Student: The target is a bacterial Se/S carrier protein-like domain-containing protein.

Target sequence: MTDNTAAGQFTYIFAGSVPLNIKIHSMLEAELDFVTLDPAPEWVTRDCAVVVKIKKRDLGRAKKILKNLNISNIEYFA

Starting antibody Fv: VH: EVQLVESGGGLVQPGGSLRLSCAASGFTFSNYSMHWVRQAPGKGLEWVASIRVHDGKIYYADSVKGRFTISADTSKNTAYLQMNSLRAEDTAVYYCARDHYLAFGYWGQGTLVTVSS VL: DIQMTQSPSSLSASVGDRVTITCRASQRVDANDLFAWYQQKPGKAPKLLIYSADSLASGVPSRFSGSRSGTDFTLTISSLQPEDFATYYCQQSRLFSSWTFGQGTKVEIK

Computed backbone of the complex, before any changes:
């Protein structure tokens, strides 16, 4: 099954560990209407199985929130 | 505050059907997965079924595949477990849970299902 | 598919004792496998203690800790308290696709 919706509508966030991704999810959920913890898409080639999934339109706002929290090594995948 | 309230348990004959509900409040329902976990009297915990609400992805334990159906209604913030072809070994307290920390961080009070002649 | 073997099945200990409960996964556990510990008191729903093998859930006393060595996962209570009388369950998950509990360890306080 193709994931056309994910490719066109979502951005995925990874911060190097499951505990950090859980923290990111909690912080973004306070500000954004759609924030989930999902399995990484198959095309993500990191040692992570968990990503934070947000709407693509929220990427700019998410970056501002996360920049203010001193979390380094955050990667964004389209 | 996060609340989960199960309902729909009761006495049912073998081969019968029963539908459990888990009413959720205090969080954005579509951002989470919902889970059913059961515990037979005097026994341990057994995961039954899960649904990832935002995309409808569903998983079942082998022991219930083909007999149980999990679903969610986002307009009612409610998860359901439709149980068909019930057997004596399905007798248990059924808990619903929401993920937290990628584990089962919030649990309801449980509802008892008894399958007996 | 994955089986969790929990030991011991029960134990008795005194207030102040260090208590260790072990859970062994039947298959290799990697960074994509998630591991948790739960406490359940009679008549109550389970309560999450440890997530991600060694992270303490919010509100859980610091005497509880978790650790991992290969396929062995350990819950430690550094100084047992009277309120720690309960049954403890380990859980492994394959990232949103399956969840398996150990059979439980009943801890009795002398």

Tutor: Structures and outcomes alike are computed rather than measured, with each effect drawn from a comparison of predicted interfaces.

Student: Numbering sequentially along each chain, the first step changes heavy asparagine 31 to glutamine, heavy histidine 54 to tyrosine and light asparagine 32 to phenylalanine. Is the effect on affinity positive, negative or null?

Tutor: Strongly negative in the prediction. Originally, heavy Asn31 hydrogen-bonds to the backbone of target Asp33 and Val35, heavy His54 to target Asp38, and light Asn32 to the backbone of target Ala49. Larger side chains may not fit, but the variant cannot be placed reliably.

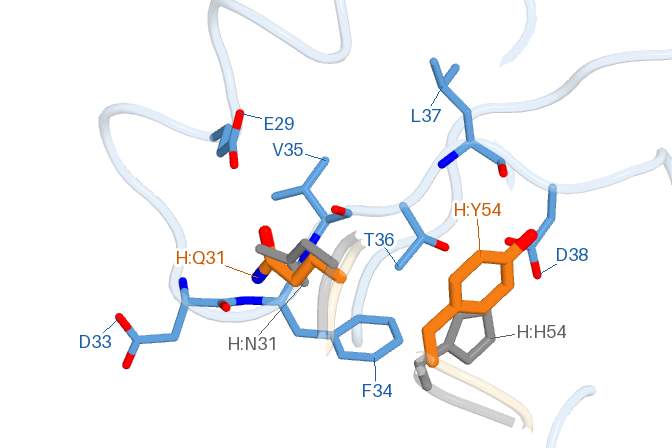
Heavy histidine 54 to tyrosine and asparagine 31 to glutamine, overlaid on the earlier pose near target Asp33 and Asp38, with old side chains gray, new ones orange and target residues blue. Here and below, any dashes link polar atoms that lie close in one sampled model; the description keeps to bonds found in a majority of the models.

Student: Is changing heavy arginine 52 to methionine, heavy histidine 54 to phenylalanine and light leucine 95 to tyrosine neutral for binding?

Tutor: No, it is predicted to be very detrimental. Heavy Arg52 starts against target Pro39, and light Leu95 against target Ala49 and Val50. The new contacts are uncertain, though phenylalanine cannot supply the hydrogen bond of heavy His54.

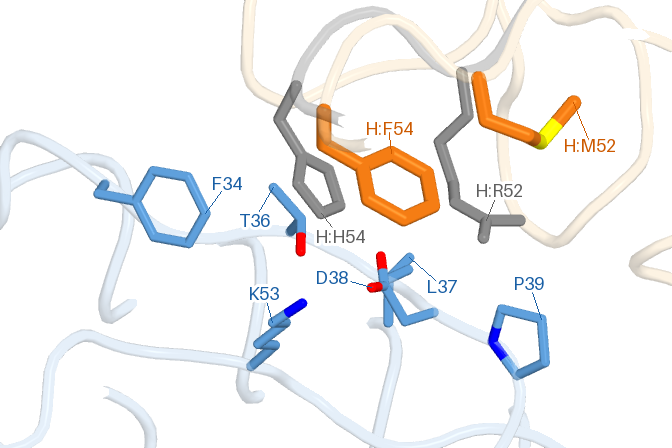
Heavy histidine 54 to phenylalanine and arginine 52 to methionine, overlaid on the earlier pose near target Asp38 and Pro39.

Student: Does light alanine 31 to aspartate make the binder stick better?

Tutor: No, predicted binding worsens. The alanine grazes target Val18 and Asp47. Repulsion from that aspartate is plausible, but there is no dependable structure to confirm it.

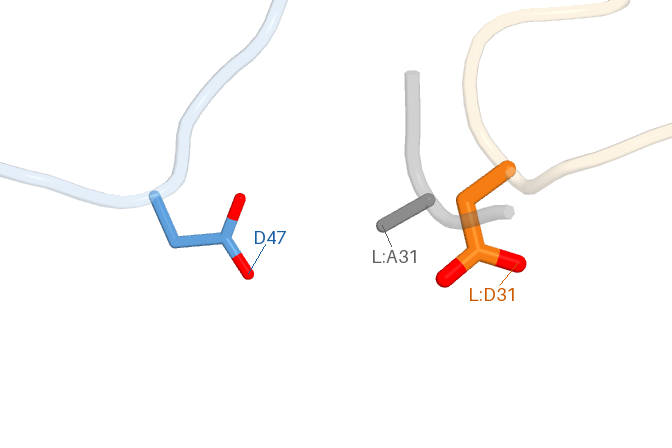
Light alanine 31 to aspartate, with target Asp47.

Student: With heavy threonine 28 to asparagine and light serine 52 to arginine, is binding better or worse than in the running best?

Tutor: Worse; modelled binding drops. Two marginal contacts become closer: heavy Asn28 bonds to the backbone of target Asp33, and light Arg52 lies against target Pro19 and Ile22. However, light Leu34 leaves target Val18 and light Tyr51 leaves target Ile22, which may outweigh those gains.

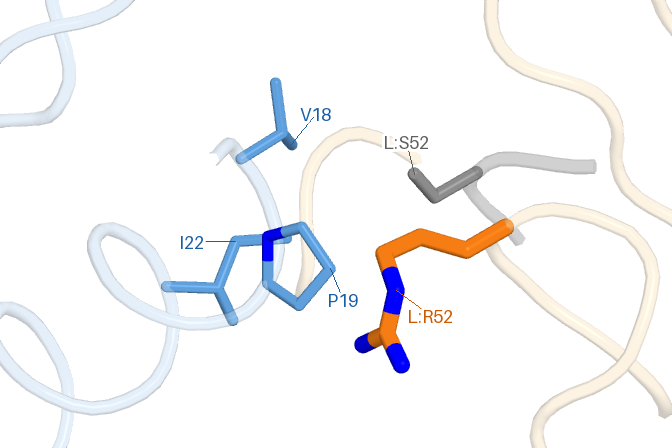
Light serine 52 to arginine, with target Val18, Pro19 and Ile22.

Student: Light phenylalanine 96 to isoleucine would impair recognition. True?

Tutor: True, as predicted. The ring spans target Leu37, Asp38 and Pro39, whereas isoleucine misses Leu37, probably for lack of reach. Light Asn32 also loses its hydrogen bond, and light Leu95 its packing with target Val50.

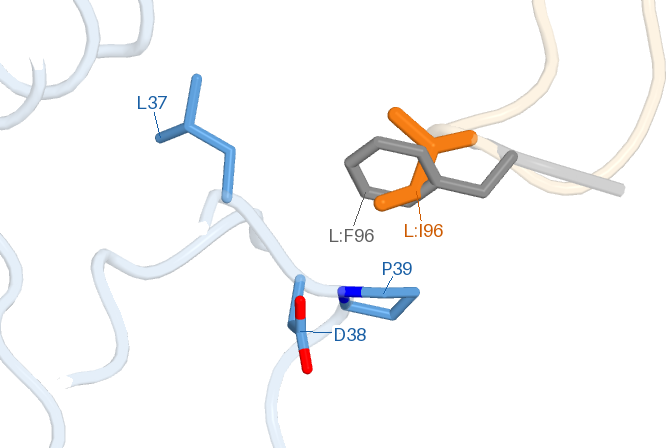
Light phenylalanine 96 to isoleucine, with target Leu37, Asp38 and Pro39.

Student: What is the effect on affinity of heavy histidine 100 to arginine, light alanine 31 to aspartate and light leucine 34 to tyrosine?

Tutor: Positive in the prediction, so all three enter the running best. Light Tyr34 keeps the leucine's contact with target Val18 and adds Ile22, while the other two new residues make no lasting contact. Covering more of this hydrophobic helix may help, but no change is isolated, and the aspartate is unfavorable alone.

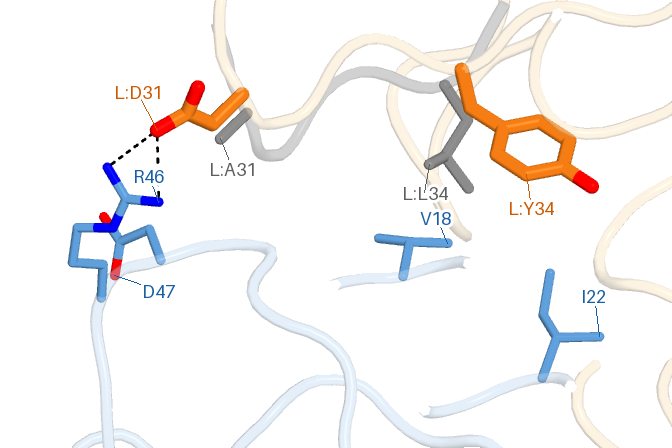
Light leucine 34 to tyrosine and alanine 31 to aspartate, with target Val18, Ile22 and Asp47.

Student: Is light phenylalanine 96 to leucine a neutral change?

Tutor: No, it is computed to be highly detrimental. The ring now covers target Leu37, Asp38, Pro39 and Val50, and leucine retains only Pro39 and Val50. As with isoleucine, being hydrophobic seems insufficient without the broad aromatic face.

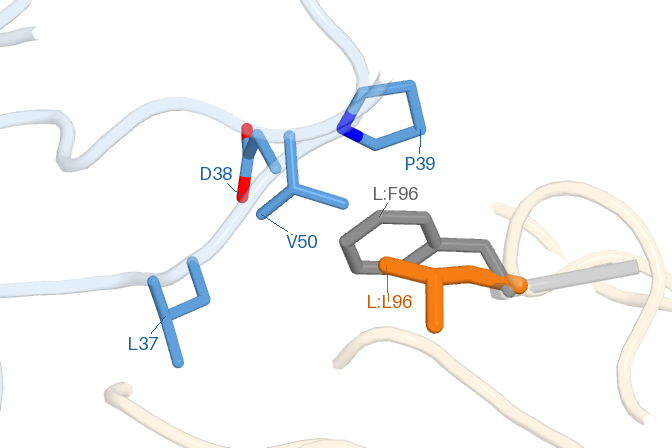
Light phenylalanine 96 to leucine, with target Leu37, Asp38, Pro39 and Val50.

Student: Does heavy aspartate 55 to glutamate improve binding?

Tutor: No, predicted binding stays roughly level, and the aspartate is kept. Either acid puts negative charge near target Asp38. Heavy Arg52 gains a salt bridge to that residue while heavy His54 loses its hydrogen bond there, so the shifts may cancel.

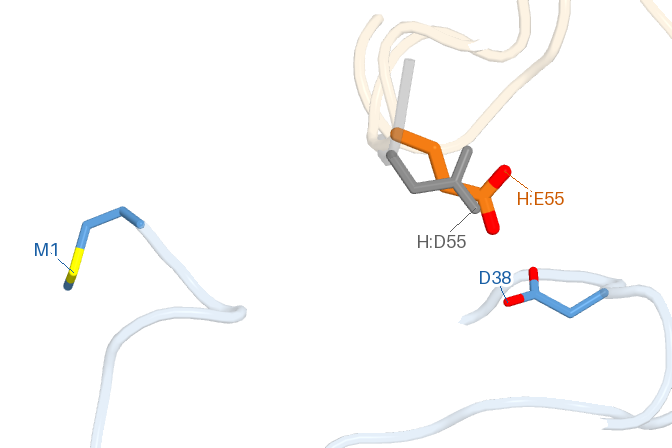
Heavy aspartate 55 to glutamate, with target Asp38.

Student: Is binding better or worse with heavy aspartate 55 to methionine, light tyrosine 51 to histidine and light phenylalanine 96 to leucine?

Tutor: Worse, by the prediction. Methionine removes the like charge near target Asp38, and light His51, in the framework, still meets target Ile22. But light Leu96 holds only target Pro39, which again suggests a cost to losing the ring.

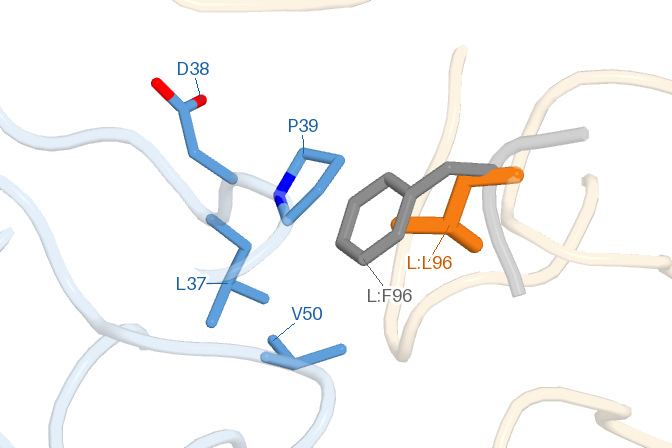
Light phenylalanine 96 to leucine, with target Leu37, Pro39 and Val50.

Student: Heavy tyrosine 32 to phenylalanine, heavy valine 53 to alanine and light aspartate 31 to phenylalanine would impair recognition. True?

Tutor: True, modelled recognition suffers. Heavy Phe32 rests against target His25 and Glu29 but lacks the hydroxyl that bonds to Glu29, a possible cause. Heavy position 53 has no stable contact either way, and light Phe31 gains one with target Asp47.

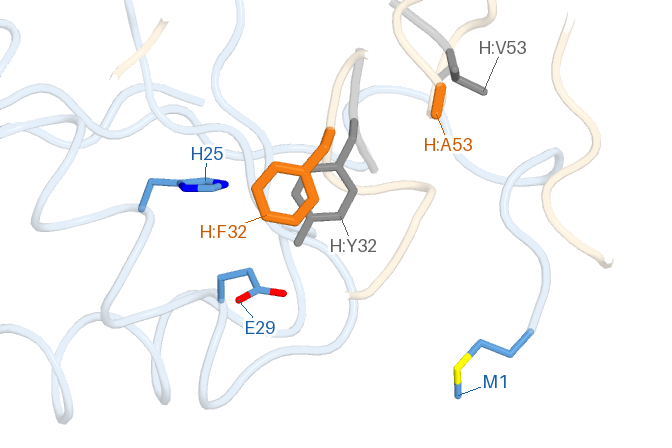
Heavy tyrosine 32 to phenylalanine and valine 53 to alanine, with target His25 and Glu29.

Student: Are heavy asparagine 31 to serine, heavy tyrosine 32 to asparagine and heavy histidine 54 to phenylalanine together positive, negative or null for affinity?

Tutor: Sharply negative, as computed. The original residues hydrogen-bond to target Asp33, Glu29 and Asp38, respectively. Disturbing them together may remove too much polar anchoring, though no trustworthy arrangement emerges to show it.

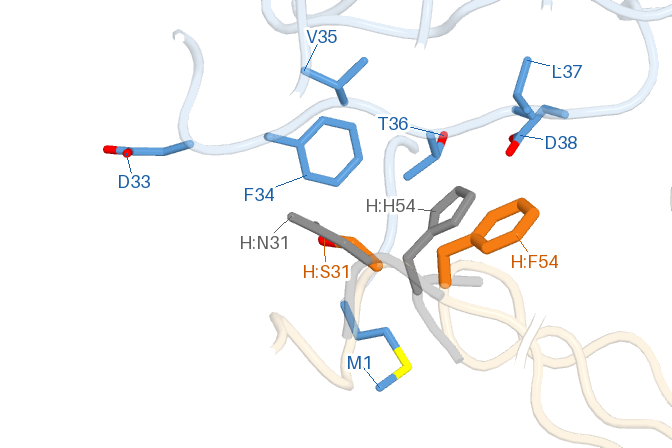
Heavy histidine 54 to phenylalanine and asparagine 31 to serine, overlaid on the earlier pose near target Asp33 and Asp38.

Student: Is it neutral to change heavy tyrosine 32 to lysine, heavy histidine 54 to glutamine and light leucine 95 to phenylalanine?

Tutor: No, the predicted harm is large, and the docking is uncertain. Beforehand, light Leu95 only brushes target Val50, while heavy Tyr32 lies on target Glu29 and heavy His54 on target Phe34, Thr36 and Lys53. Flexible polar chains may replace those rings poorly.

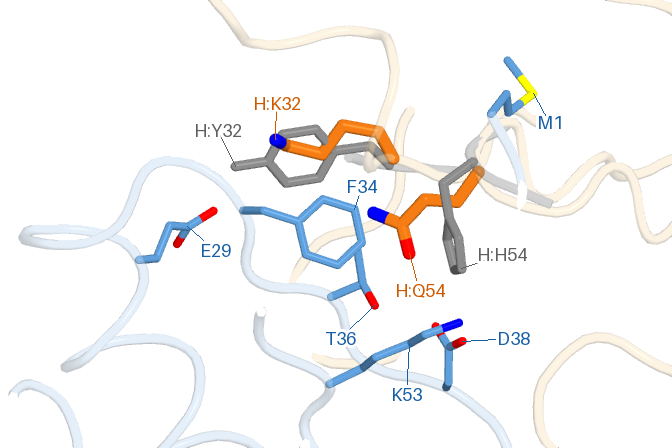
Heavy histidine 54 to glutamine and tyrosine 32 to lysine, overlaid on the earlier pose near target Glu29 and Phe34.

Student: Does light asparagine 32 to leucine make the binder stick better?

Tutor: Yes, predicted binding improves, and this becomes the running best. The asparagine by now only skims target Ala49, whereas leucine settles against that nonpolar residue. The binder also shifts: heavy Thr28, Asn31 and Tyr32 gain hydrogen bonds to target Asp33, and heavy Tyr32 gives up its bond to target Glu29. The benefit may therefore be partly indirect.

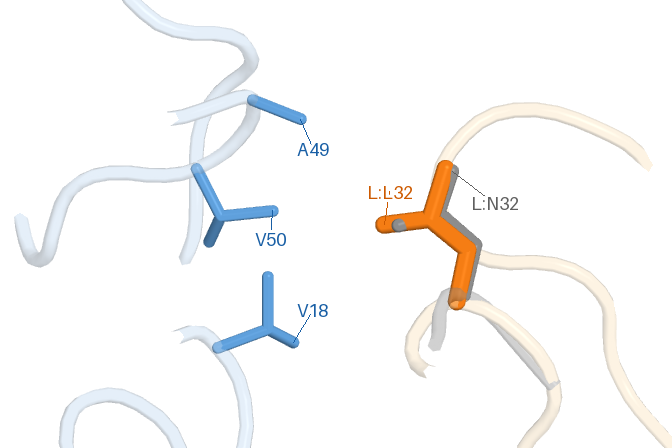
Light asparagine 32 to leucine, with target Val18, Ala49 and Val50.

Student: With heavy arginine 52 to aspartate, light serine 52 to threonine and light leucine 95 to isoleucine, is binding better or worse?

Tutor: Far worse in the prediction. In the running best, heavy Arg52 forms a salt bridge with target Asp38 and bonds to the backbone of target Leu37. Light Leu95 also meets that leucine, and light Ser52 grazes target Ile22. The variant's position is unresolved, but charge reversal could turn attraction into repulsion.

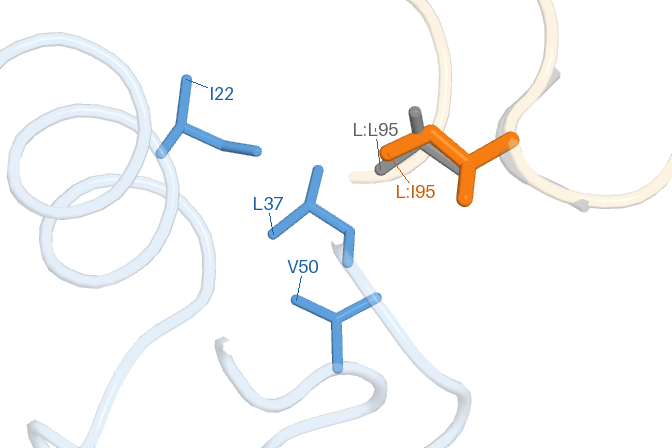
Light leucine 95 to isoleucine, with target Ile22, Leu37 and Val50.

Student: Heavy arginine 100 to isoleucine and heavy leucine 102 to histidine would impair recognition. True?

Tutor: True, and the expected loss is severe. Heavy Arg100 hardly reaches target Glu29, but heavy Leu102 nestles among target Ile22, His25 and Leu37. A polar ring may suit that largely hydrophobic patch badly, although the new contacts cannot be established.

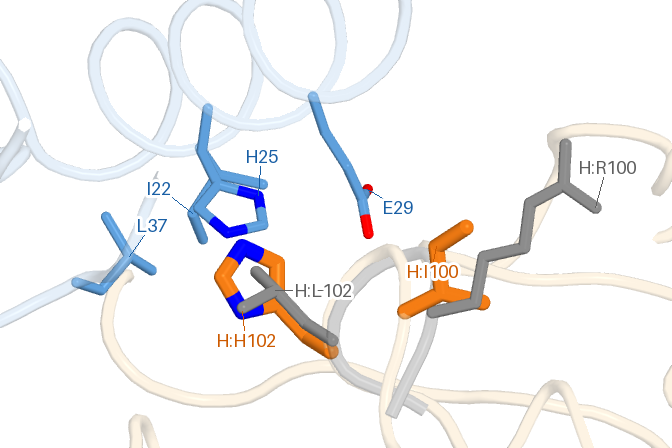
Heavy leucine 102 to histidine and arginine 100 to isoleucine, overlaid on the earlier pose near target Ile22, Glu29 and Leu37.

Student: How do heavy arginine 52 to threonine and heavy tyrosine 101 to arginine affect affinity?

Tutor: Very negatively, as modelled. Heavy Arg101 keeps its backbone bond to target Glu29 and adds bonds to target Ser26, but heavy Thr52 holds nothing consistently. Losing the grip on target Leu37 and Asp38 probably outweighs the additions.

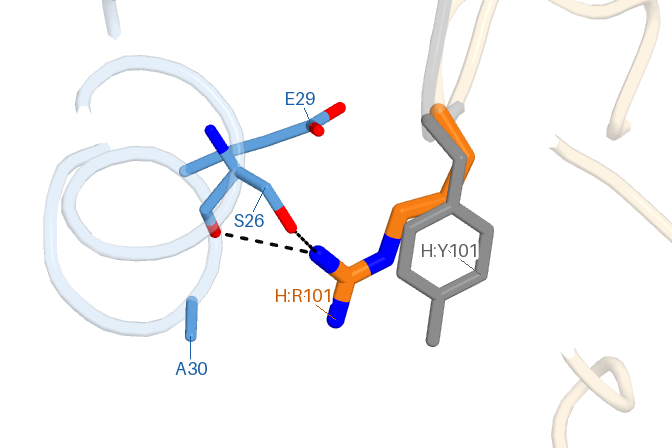
Heavy tyrosine 101 to arginine, with target Ser26 and Glu29.

Student: Is heavy serine 33 to glutamate with heavy tyrosine 101 to histidine neutral?

Tutor: No, it is predicted to be beneficial, and both are kept. Heavy His101 retains the backbone bond to target Glu29 and adds a further hydrogen bond, while heavy Arg100 now engages that glutamate too. Heavy Glu33 just reaches target Thr36, where serine has no regular contact. The network around target Glu29 may explain the gain, but neither change is tested alone.

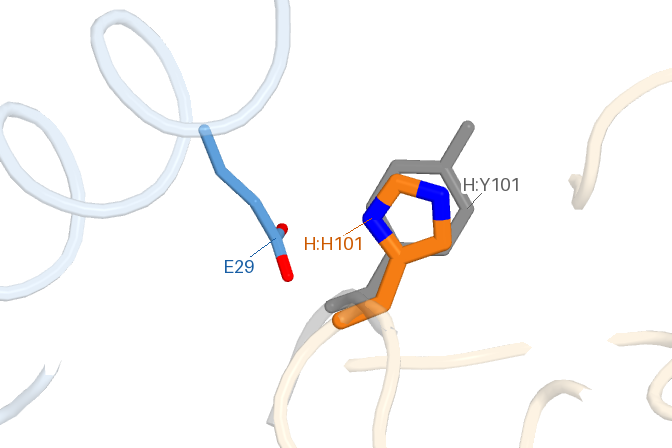
Heavy tyrosine 101 to histidine, with target Glu29.

Student: Which design is best overall?

Tutor: The one carrying heavy Glu33, Arg100 and His101 with light Asp31, Leu32 and Tyr34. It is predicted to bind far better than the start, with a confidently modelled interface.

Final sequence: VH: EVQLVESGGGLVQPGGSLRLSCAASGFTFSNYEMHWVRQAPGKGLEWVASIRVHDGKIYYADSVKGRFTISADTSKNTAYLQMNSLRAEDTAVYYCARDRHLAFGYWGQGTLVTVSS VL: DIQMTQSPSSLSASVGDRVTITCRASQRVDDLDYFAWYQQKPGKAPKLLIYSADSLASGVPSRFSGSRSGTDFTLTISSLQPEDFATYYCQQSRLFSSWTFGQGTKVEIK

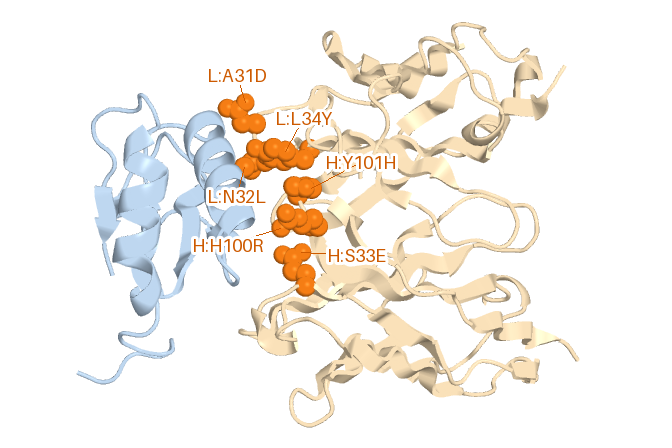
The final complex, with the target pale blue, the binder pale orange and side chains that differ from the start as orange spheres.

Student: What does this target want from a binder?

Tutor: The clearest predicted preferences, from single changes, are phenylalanine at light 96, covering target Leu37 through Pro39 and Val50, and leucine at light 32, against target Ala49. The favored design extends this hydrophobic cover with light Tyr34 on target Ile22, light Leu95 on target Leu37, and heavy Leu102 touching both.

Around that core, the predictions favor polar partners, though the evidence comes from combined changes. Heavy Arg52 pairs with target Asp38, heavy Arg100 and His101 with target Glu29, and heavy Thr28, Asn31 and Tyr32 with target Asp33. Heavy His54 lies against target Phe10 and Phe34 while bonding to target Lys53.

They disfavor aliphatic replacements at light 96 and every tried combination that replaces heavy Tyr32, Arg52, His54 or Leu102. They also caution against adding contacts at the expense of these anchors.